# Substitutions in a nanobody designed against a helix-turn-helix protein

The target was a helix-turn-helix protein from Gammaproteobacteria. The modelled site comprised several helical segments and their adjoining loops.

Target sequence: MNNRVQFIEADGRRAFAVVPIDLWDQLSALAEELDDAALYRDAKAADDGVRIPGAVAFAIAAGTHPVKAWREYRGLTQDALIERVGISKPFLSQIETGKRRFGAATLRALADALGVTADDLL

Starting nanobody (VHH): EVQLVESGGGVVQPGGSLRLSCVASRITIRDNLMAWYRQTPGNQRDWLATIADGDPPQYADSVKGRFTVSRDNAKNTVYLQMNSLRPEDTALYYCRDNYRGYWGQGTLVTVSS

Backbone model:
Amino acid sequence: MNNRVQFIEADGRRAFAVVPIDLWDQLSALAEELDDAALYRDAKAADDGVRIPGAVAFAIAAGTHPVKAWREYRGLTQDALIERVGISKPFLSQIETGKRRFGAATLRALADALGVTADDLL
Amino acid sequence: EVQLVESGGGVVQPGGSLRLSCVASRITIRDNLMAWYRQTPGNQRDWLATIADGDPPQYADSVKGRFTVSRDNAKNTVYLQMNSLRPEDTALYYCRDNYRGYWGQGTLVTVSS
Repeated sequence: MNNRVQFIEADGRRAFAVVPIDLWDQLSALAEELDDAALYRDAKAADDGVRIPGAVAFAIAAGTHPVKAWREYRGLTQDALIERVGISKPFLSQIETGKRRFGAATLRALADALGVTADDLL
Repeated sequence: EVQLVESGGGVVQPGGSLRLSCVASRITIRDNLMAWYRQTPGNQRDWLATIADGDPPQYADSVKGRFTVSRDNAKNTVYLQMNSLRPEDTALYYCRDNYRGYWGQGTLVTVSS
């Protein structure tokens, strides 16, 4: 029997839970992640009608480069994306870490491969 | 309709050189990400090299240092200079517009003694 969570009752109902600290840390991180994603989504929606997936919005708000955020949302490895776009893996890695700017043709090819607009990657 | 026409393939000995050309029509190569691929029988097409305005040329590890991609925007033509050719470079070589996905019909390169 897994009894990792204990409860404290008040008035015959569960009022409090006692959880192991490692489980609490995991739940708190997930809750914080959801709040950040919702906040970003609300701001983007107010900016006229294009919803950004919550996972992407959260990642970008946390500092992830938009290209990486969209690539991971699409479930693509760097190897899969570079094959579609025709760029080297070091070049994509430098883009995703913000160490290299890239031209308009590369921007368009990335946007097409990720199924987004060029503006979504800026 | 967009057309990409490759040329310059042929038979060459190991250590030799060839220059491939890709003439594009109804697209402007300057505005597009243009790439070279090659294919051997029974295998997928392998990316080799890419040229795009505003970015340095990109190369696959297998050809870096031996192949050079370049372009002539006035002729709407992309080139692949292939040096130090090896038997494993024997393949059908394709030019591609990697934004819109257009392919040429290919030009055959055979490297044999």

All structures were computed, and each substitution's effect was inferred from the predicted interface rather than measured. Residues were numbered sequentially along each chain, without an antibody numbering scheme. Each trial modified the best design so far, termed the template, and was compared with it. Substitutions refer to the binder, whose recognition loops are CDR1, CDR2 and CDR3.

## Trial 1: D53N

D53N, in CDR2, left the ranking essentially unchanged and was not retained. Neither the starting design nor the variant could be placed reliably on the target, so removing this negative charge had no interpretable effect on contacts.

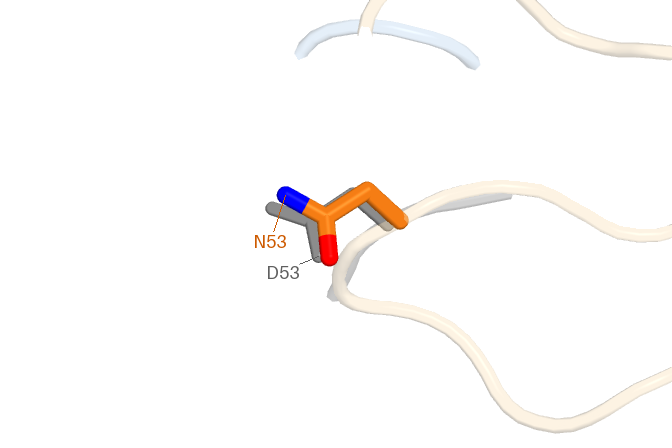
D53N, with the old side chain in gray and the new in orange; target residues, blue in close-ups, were too distant to draw. Here and below, any dashes link polar atoms that lie close in one sampled model; the discussion ignores those that don't recur across predictions.

## Trial 2: Q58Y

Q58Y, also in CDR2, underperformed in silico. The binder's placement was uncertain with either the amide or the aromatic side chain, leaving the decline unexplained.

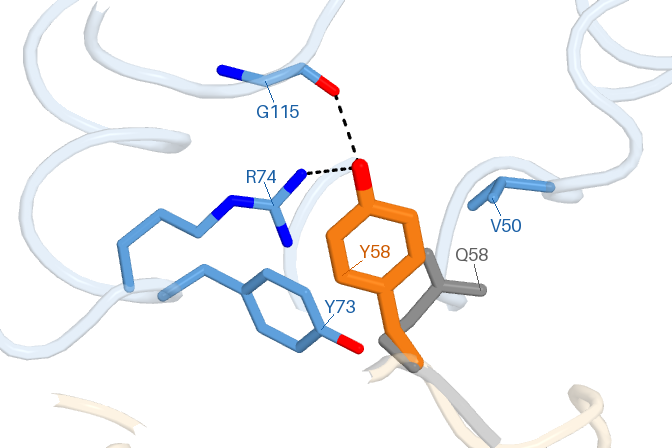
Q58Y near target Val50, Tyr73, Arg74 and Gly115, with the old binder superimposed on the new pose.

## Trial 3: T50S

The CDR2 substitution T50S was predicted to boost binding greatly and became the template. The previously uncertain complex now had a defined pose, in which binder Ser50 hydrogen-bonded to the backbone of target Gly86. Serine keeps threonine's hydroxyl but lacks its methyl group, which may have obstructed a close approach to that backbone.

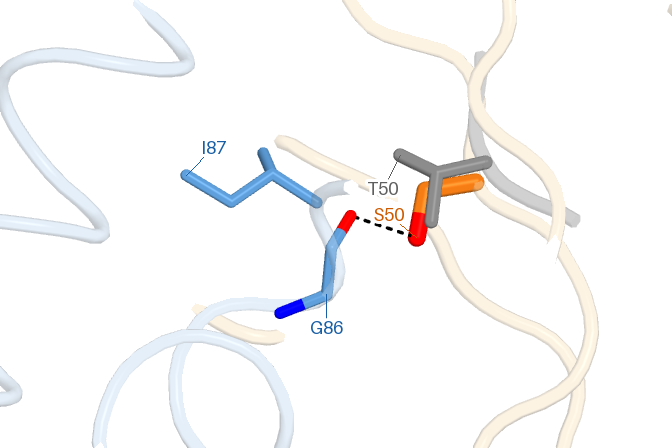
T50S beside target Gly86 and Ile87.

## Trial 4: R30S and L33V

Together, the CDR1 substitutions R30S and L33V ranked worse. Binder position 30 made no persistent contact before or after. Leu33 had rested against target Ala109, whereas Val33 met both Ala105 and Ala109. These contacts did not explain the decline, and neither substitution could be blamed individually.

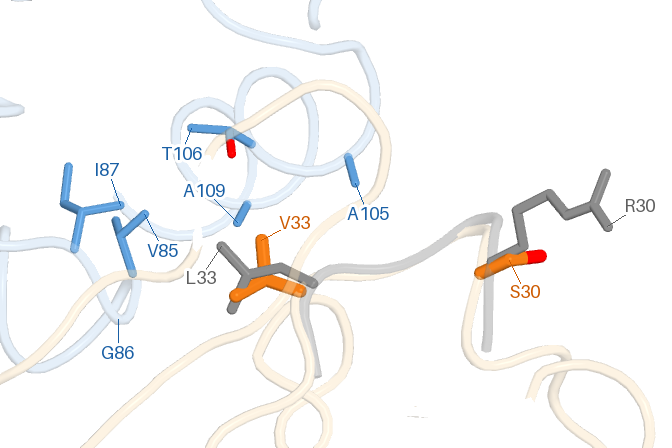
R30S and L33V, with target Val85, Ala105, Thr106 and Ala109.

## Trial 5: N98G

N98G, in CDR3, was about neutral in silico, and the template was kept. Binder Asn98 had hydrogen-bonded to the backbone of target Val85, while Gly98 only grazed target Arg108, Ala109 and Asp112. A new hydrogen bond from binder Trp47 to the target Gly86 backbone may have offset the loss.

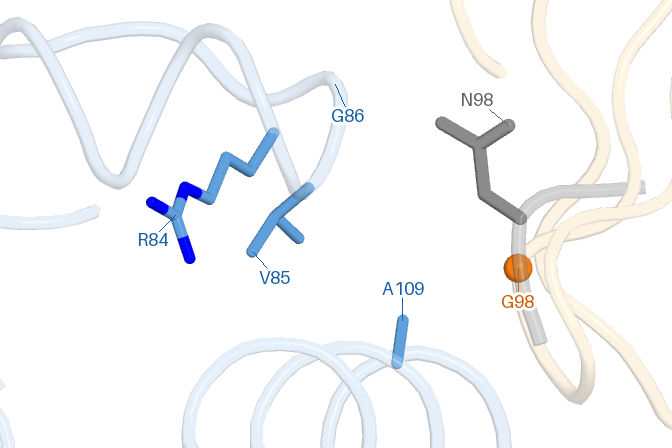
N98G near target Arg84, Val85, Gly86 and Ala109.

## Trial 6: L33V and Q58N

Combining L33V with Q58N was predicted to diminish binding sharply. In the template, Leu33 contacted target Ala109, while binder Gln58 lay against target Ile87 and Phe91 and hydrogen-bonded to the backbone and side chain of Ser88. The variant had no reliable placement. Asparagine may be too short to preserve those bonds, although its effect was not isolated.

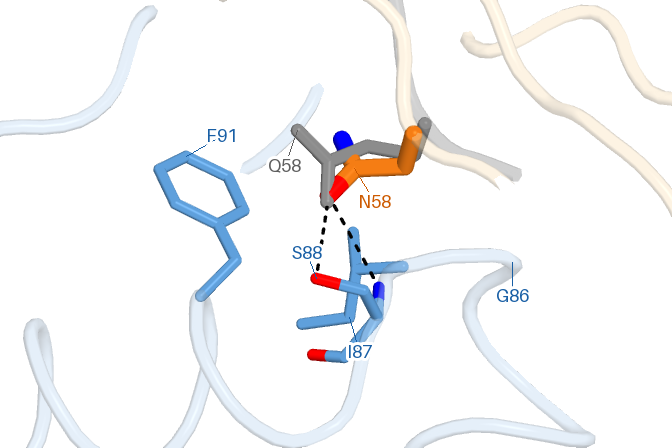
Q58N with target Gly86, Ile87, Ser88 and Phe91.

## Trial 7: Q58I

Q58I ranked far worse than the template. The pose became uncertain, plausibly because branched, nonpolar isoleucine cannot reproduce glutamine's hydrogen bonds to target Ser88.

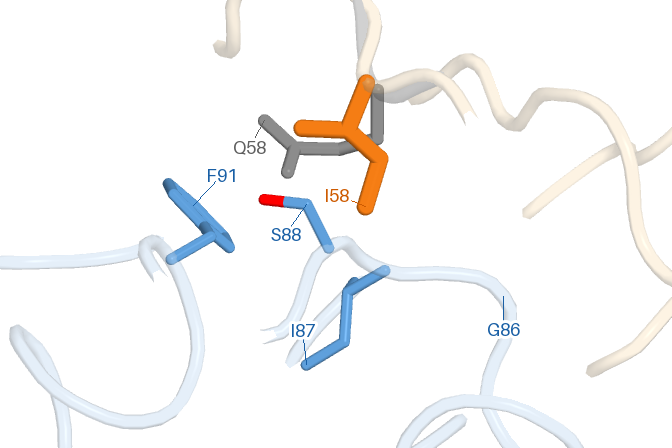
Q58I superimposed on the template pose, near target Ile87, Ser88 and Phe91.

## Trial 8: S50D

S50D was expected to hurt binding severely. Binder Ser50 had bonded to the target Gly86 backbone, but the aspartate variant could not be positioned with confidence. A larger, charged group is probably costly to bury against a backbone without a compensating charge.

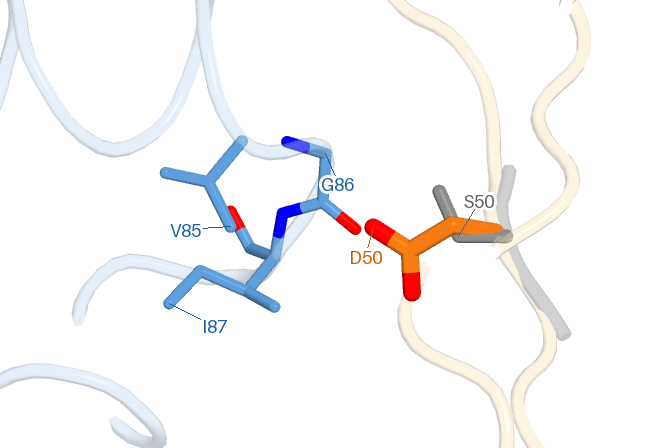
S50D superimposed on the template pose, near target Val85, Gly86 and Ile87.

## Trial 9: N32D

N32D, in CDR1, outperformed the template in silico and was carried forward alongside T50S. Both asparagine and aspartate made only marginal contact with target Ala105 and Arg108. No new contact accounted for the gain, though the added negative charge may have attracted the nearby arginine.

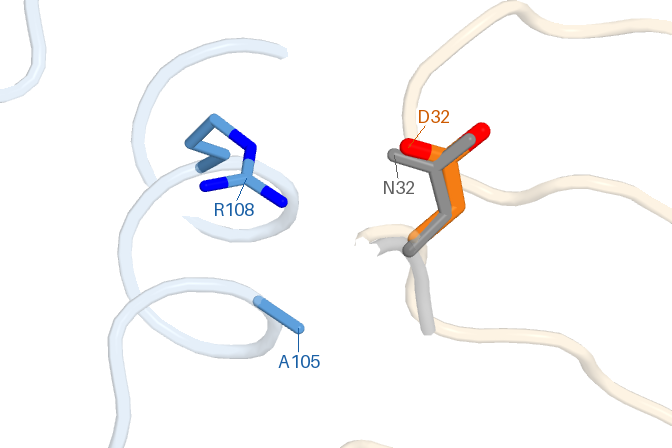
N32D beside target Ala105 and Arg108.

## Trial 10: Q58L

Q58L was predicted to diminish binding. Leucine preserved the contacts with target Ile87 and Phe91 but lost the hydrogen bonds to Ser88, and binder Ser50 no longer nestled against target Gly86. Hydrophobic contact alone appeared insufficient at position 58.

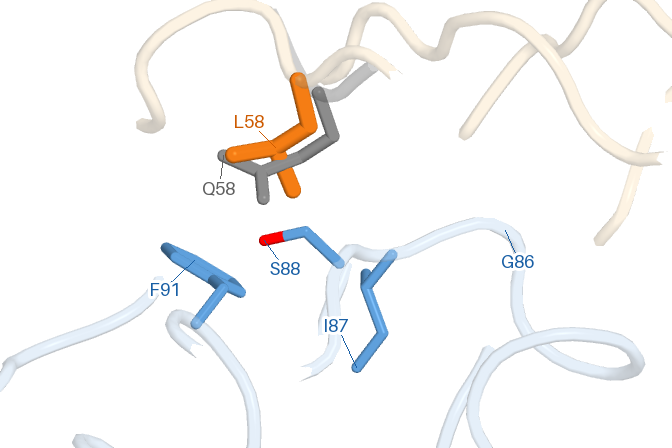
Q58L among target Gly86, Ile87, Ser88 and Phe91.

## Trial 11: L33S

L33S underperformed by a wide margin in silico. Binder Leu33 had sat against target Val85 and Ala109, and with serine the complex lost its defined arrangement. A small polar side chain presumably covered this nonpolar patch poorly.

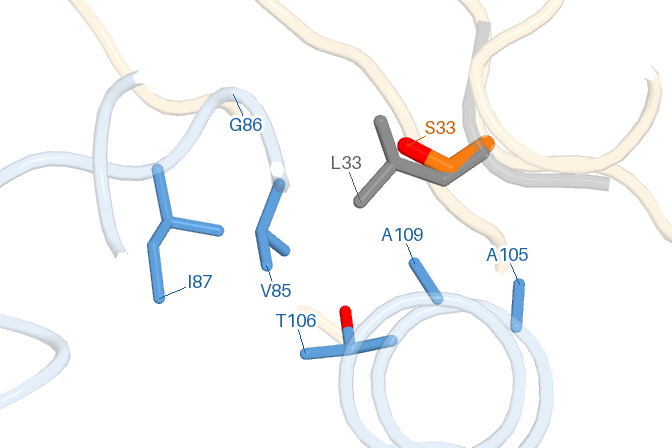
L33S near target Val85, Ala105, Thr106 and Ala109.

## Trial 12: D31M and Y99N

D31M in CDR1 and Y99N in CDR3 were together expected to help, and both entered the template. Binder position 31 hydrogen-bonded to target Arg108 through its backbone with either side chain. Binder Tyr99 had simply leaned on that arginine, whereas Asn99 contacted both target Ala105 and Arg108, hydrogen-bonding to the backbone of the former and the side chain of the latter.

Meanwhile, binder Leu33 shifted from target Ala109 to Ala105, and binder Ser50 lost its packing against target Gly86 but kept the hydrogen bond. The new bonds from Asn99 offered a plausible explanation for the gain, but the two substitutions were not tested separately.

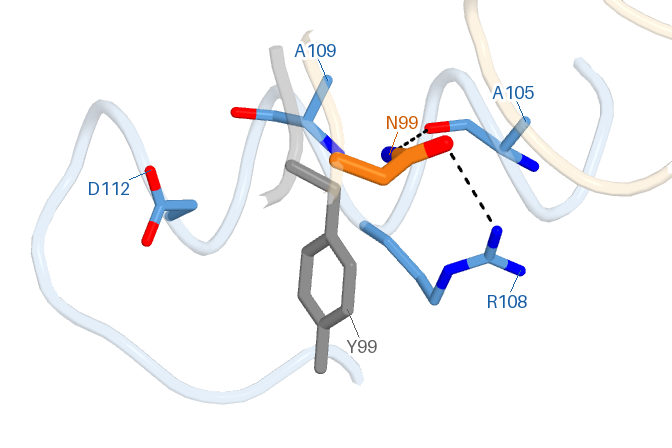
Y99N with target Ala105, Arg108, Ala109 and Asp112.

## Trial 13: L33Y

With L33Y, the design ranked far worse. Leucine had contacted target Ala105 and Thr106; tyrosine met Val85, Ala105 and Ala109 and hydrogen-bonded to the Val85 and Gly86 backbones. However, binder Met31 and Asn99 lost their respective bonds to target Arg108 and Ala105, and binder Pro56 left target Phe91. The bulky ring seemed to gain local contacts by displacing the surrounding interface.

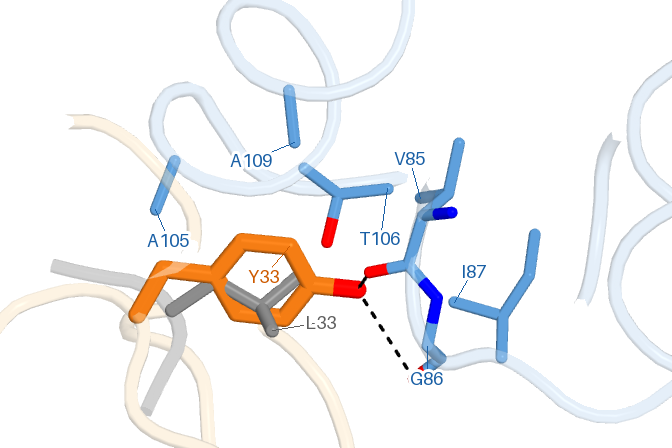
L33Y near target Val85, Gly86, Ala105 and Ala109.

## Trial 14: N99L

A large loss of binding was predicted for N99L. Leucine touched target Ala105, Arg108 and Ala109 but could not form asparagine's hydrogen bonds. Although binder Ser50 regained its packing against target Gly86, binder Met31 lost its bond to target Arg108, and binder Leu33 parted from target Ala105 and Thr106. Binder Arg100 also approached target Arg108, suggesting added repulsion between positive charges.

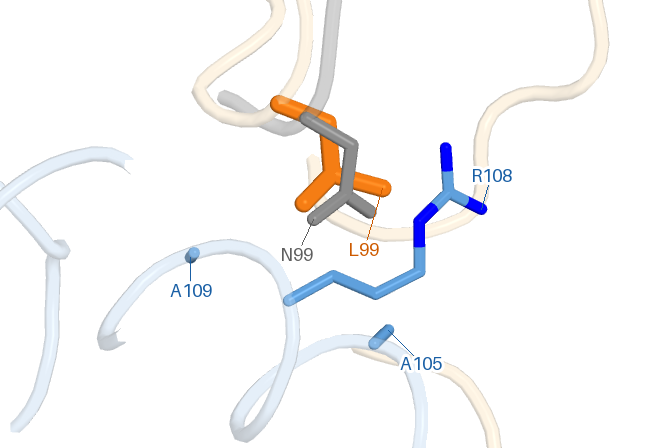
N99L beside target Ala105, Arg108 and Ala109.

## Trial 15: S50G

S50G ranked far worse. Glycine removed the hydroxyl that had bonded to the target Gly86 backbone, and no dependable pose remained. Taken with the threonine and aspartate results, this suggested that position 50 needed a hydroxyl on a small, uncharged side chain.

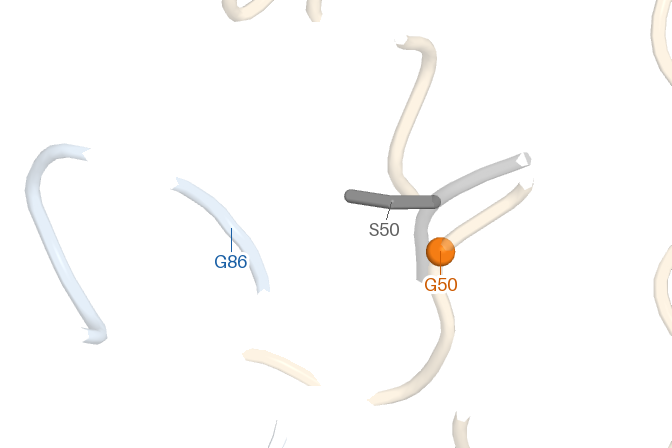
S50G beside target Gly86.

## Trial 16: Q58E

Q58E underperformed the template in silico. Glutamate kept the contacts with target Ile87 and Phe91 and the bonds to Ser88, and added a salt bridge to target Arg100. Elsewhere, binder Leu33 and Pro56 lost contact with target Thr106 and Phe91, respectively. Those losses, or the cost of partly burying a charge, may have outweighed the salt bridge.

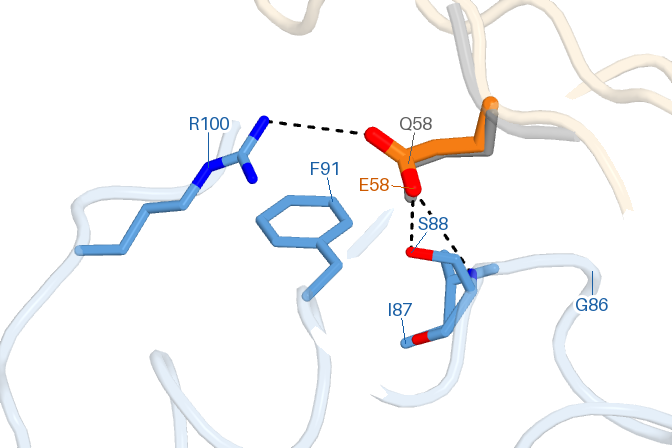
Q58E with target Ile87, Ser88, Phe91 and Arg100.

## Trial 17: Q58Y

Q58Y, repeated on the current template, was expected to hurt substantially. Tyrosine still lay against target Ile87 and Phe91 but exchanged the Ser88 hydrogen bonds for bonding to target Thr106. Binder Asp55 and Pro56 lost their packing against target Phe91, as did binder Asn99 against target Ala105, suggesting that the ring disturbed the wider fit.

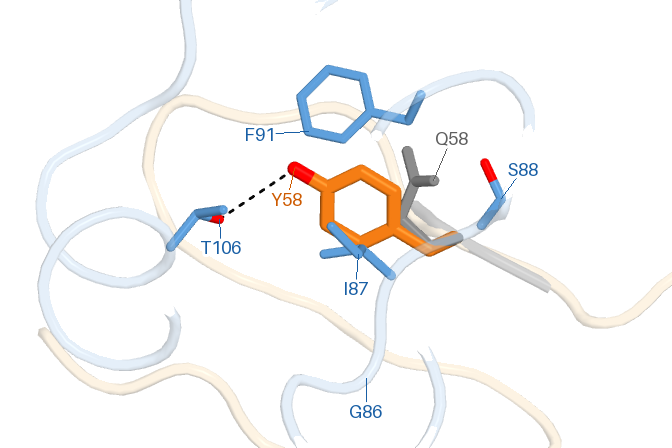
Q58Y near target Ile87, Ser88, Phe91 and Thr106.

## Final design and target preferences

The best design, from trial 12, carried D31M, N32D, T50S and Y99N. It ranked far better than the start and had a confidently predicted interface.

Final sequence: EVQLVESGGGVVQPGGSLRLSCVASRITIRMDLMAWYRQTPGNQRDWLASIADGDPPQYADSVKGRFTVSRDNAKNTVYLQMNSLRPEDTALYYCRDNNRGYWGQGTLVTVSS

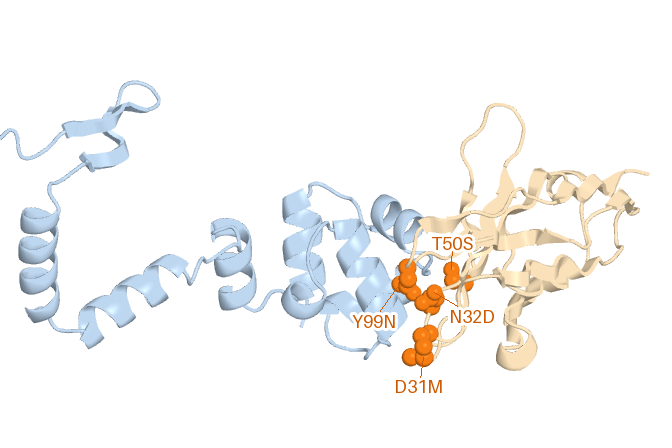
The final complex, with the target in pale blue, the binder in pale orange and side chains differing from the start as orange spheres.

The modelled interface relied extensively on the target's exposed backbone. Among the unchanged binder residues, Tyr37 hydrogen-bonded to the backbone of target Glu83, and binder Asn98 to that of target Val85, although the latter bond appeared dispensable. Binder framework residue Trp47 covered target Glu83 and Gly86 through Ser88. Binder Asp55 contacted target Phe91 and Phe102 and bonded to Thr106 and the Gly103 backbone. Binder positions 37, 47 and 55 were never varied.

The predictions favored serine at binder position 50 against target Gly86, glutamine at 58 to combine packing with hydrogen bonds to target Ser88, and a medium-sized hydrophobic residue, leucine, at 33. Around target Arg108, they favored aspartate at binder position 32, which formed a salt bridge in the final model, and a hydrogen-bonding asparagine at 99. Binder Met31 bonded through its backbone, leaving the value of its side chain unresolved. The predictions disfavored tyrosine at 33 or 58, serine at 33, negative charge at 50 or 58, and the loss of hydrogen-bonding groups at 50, 58 or 99.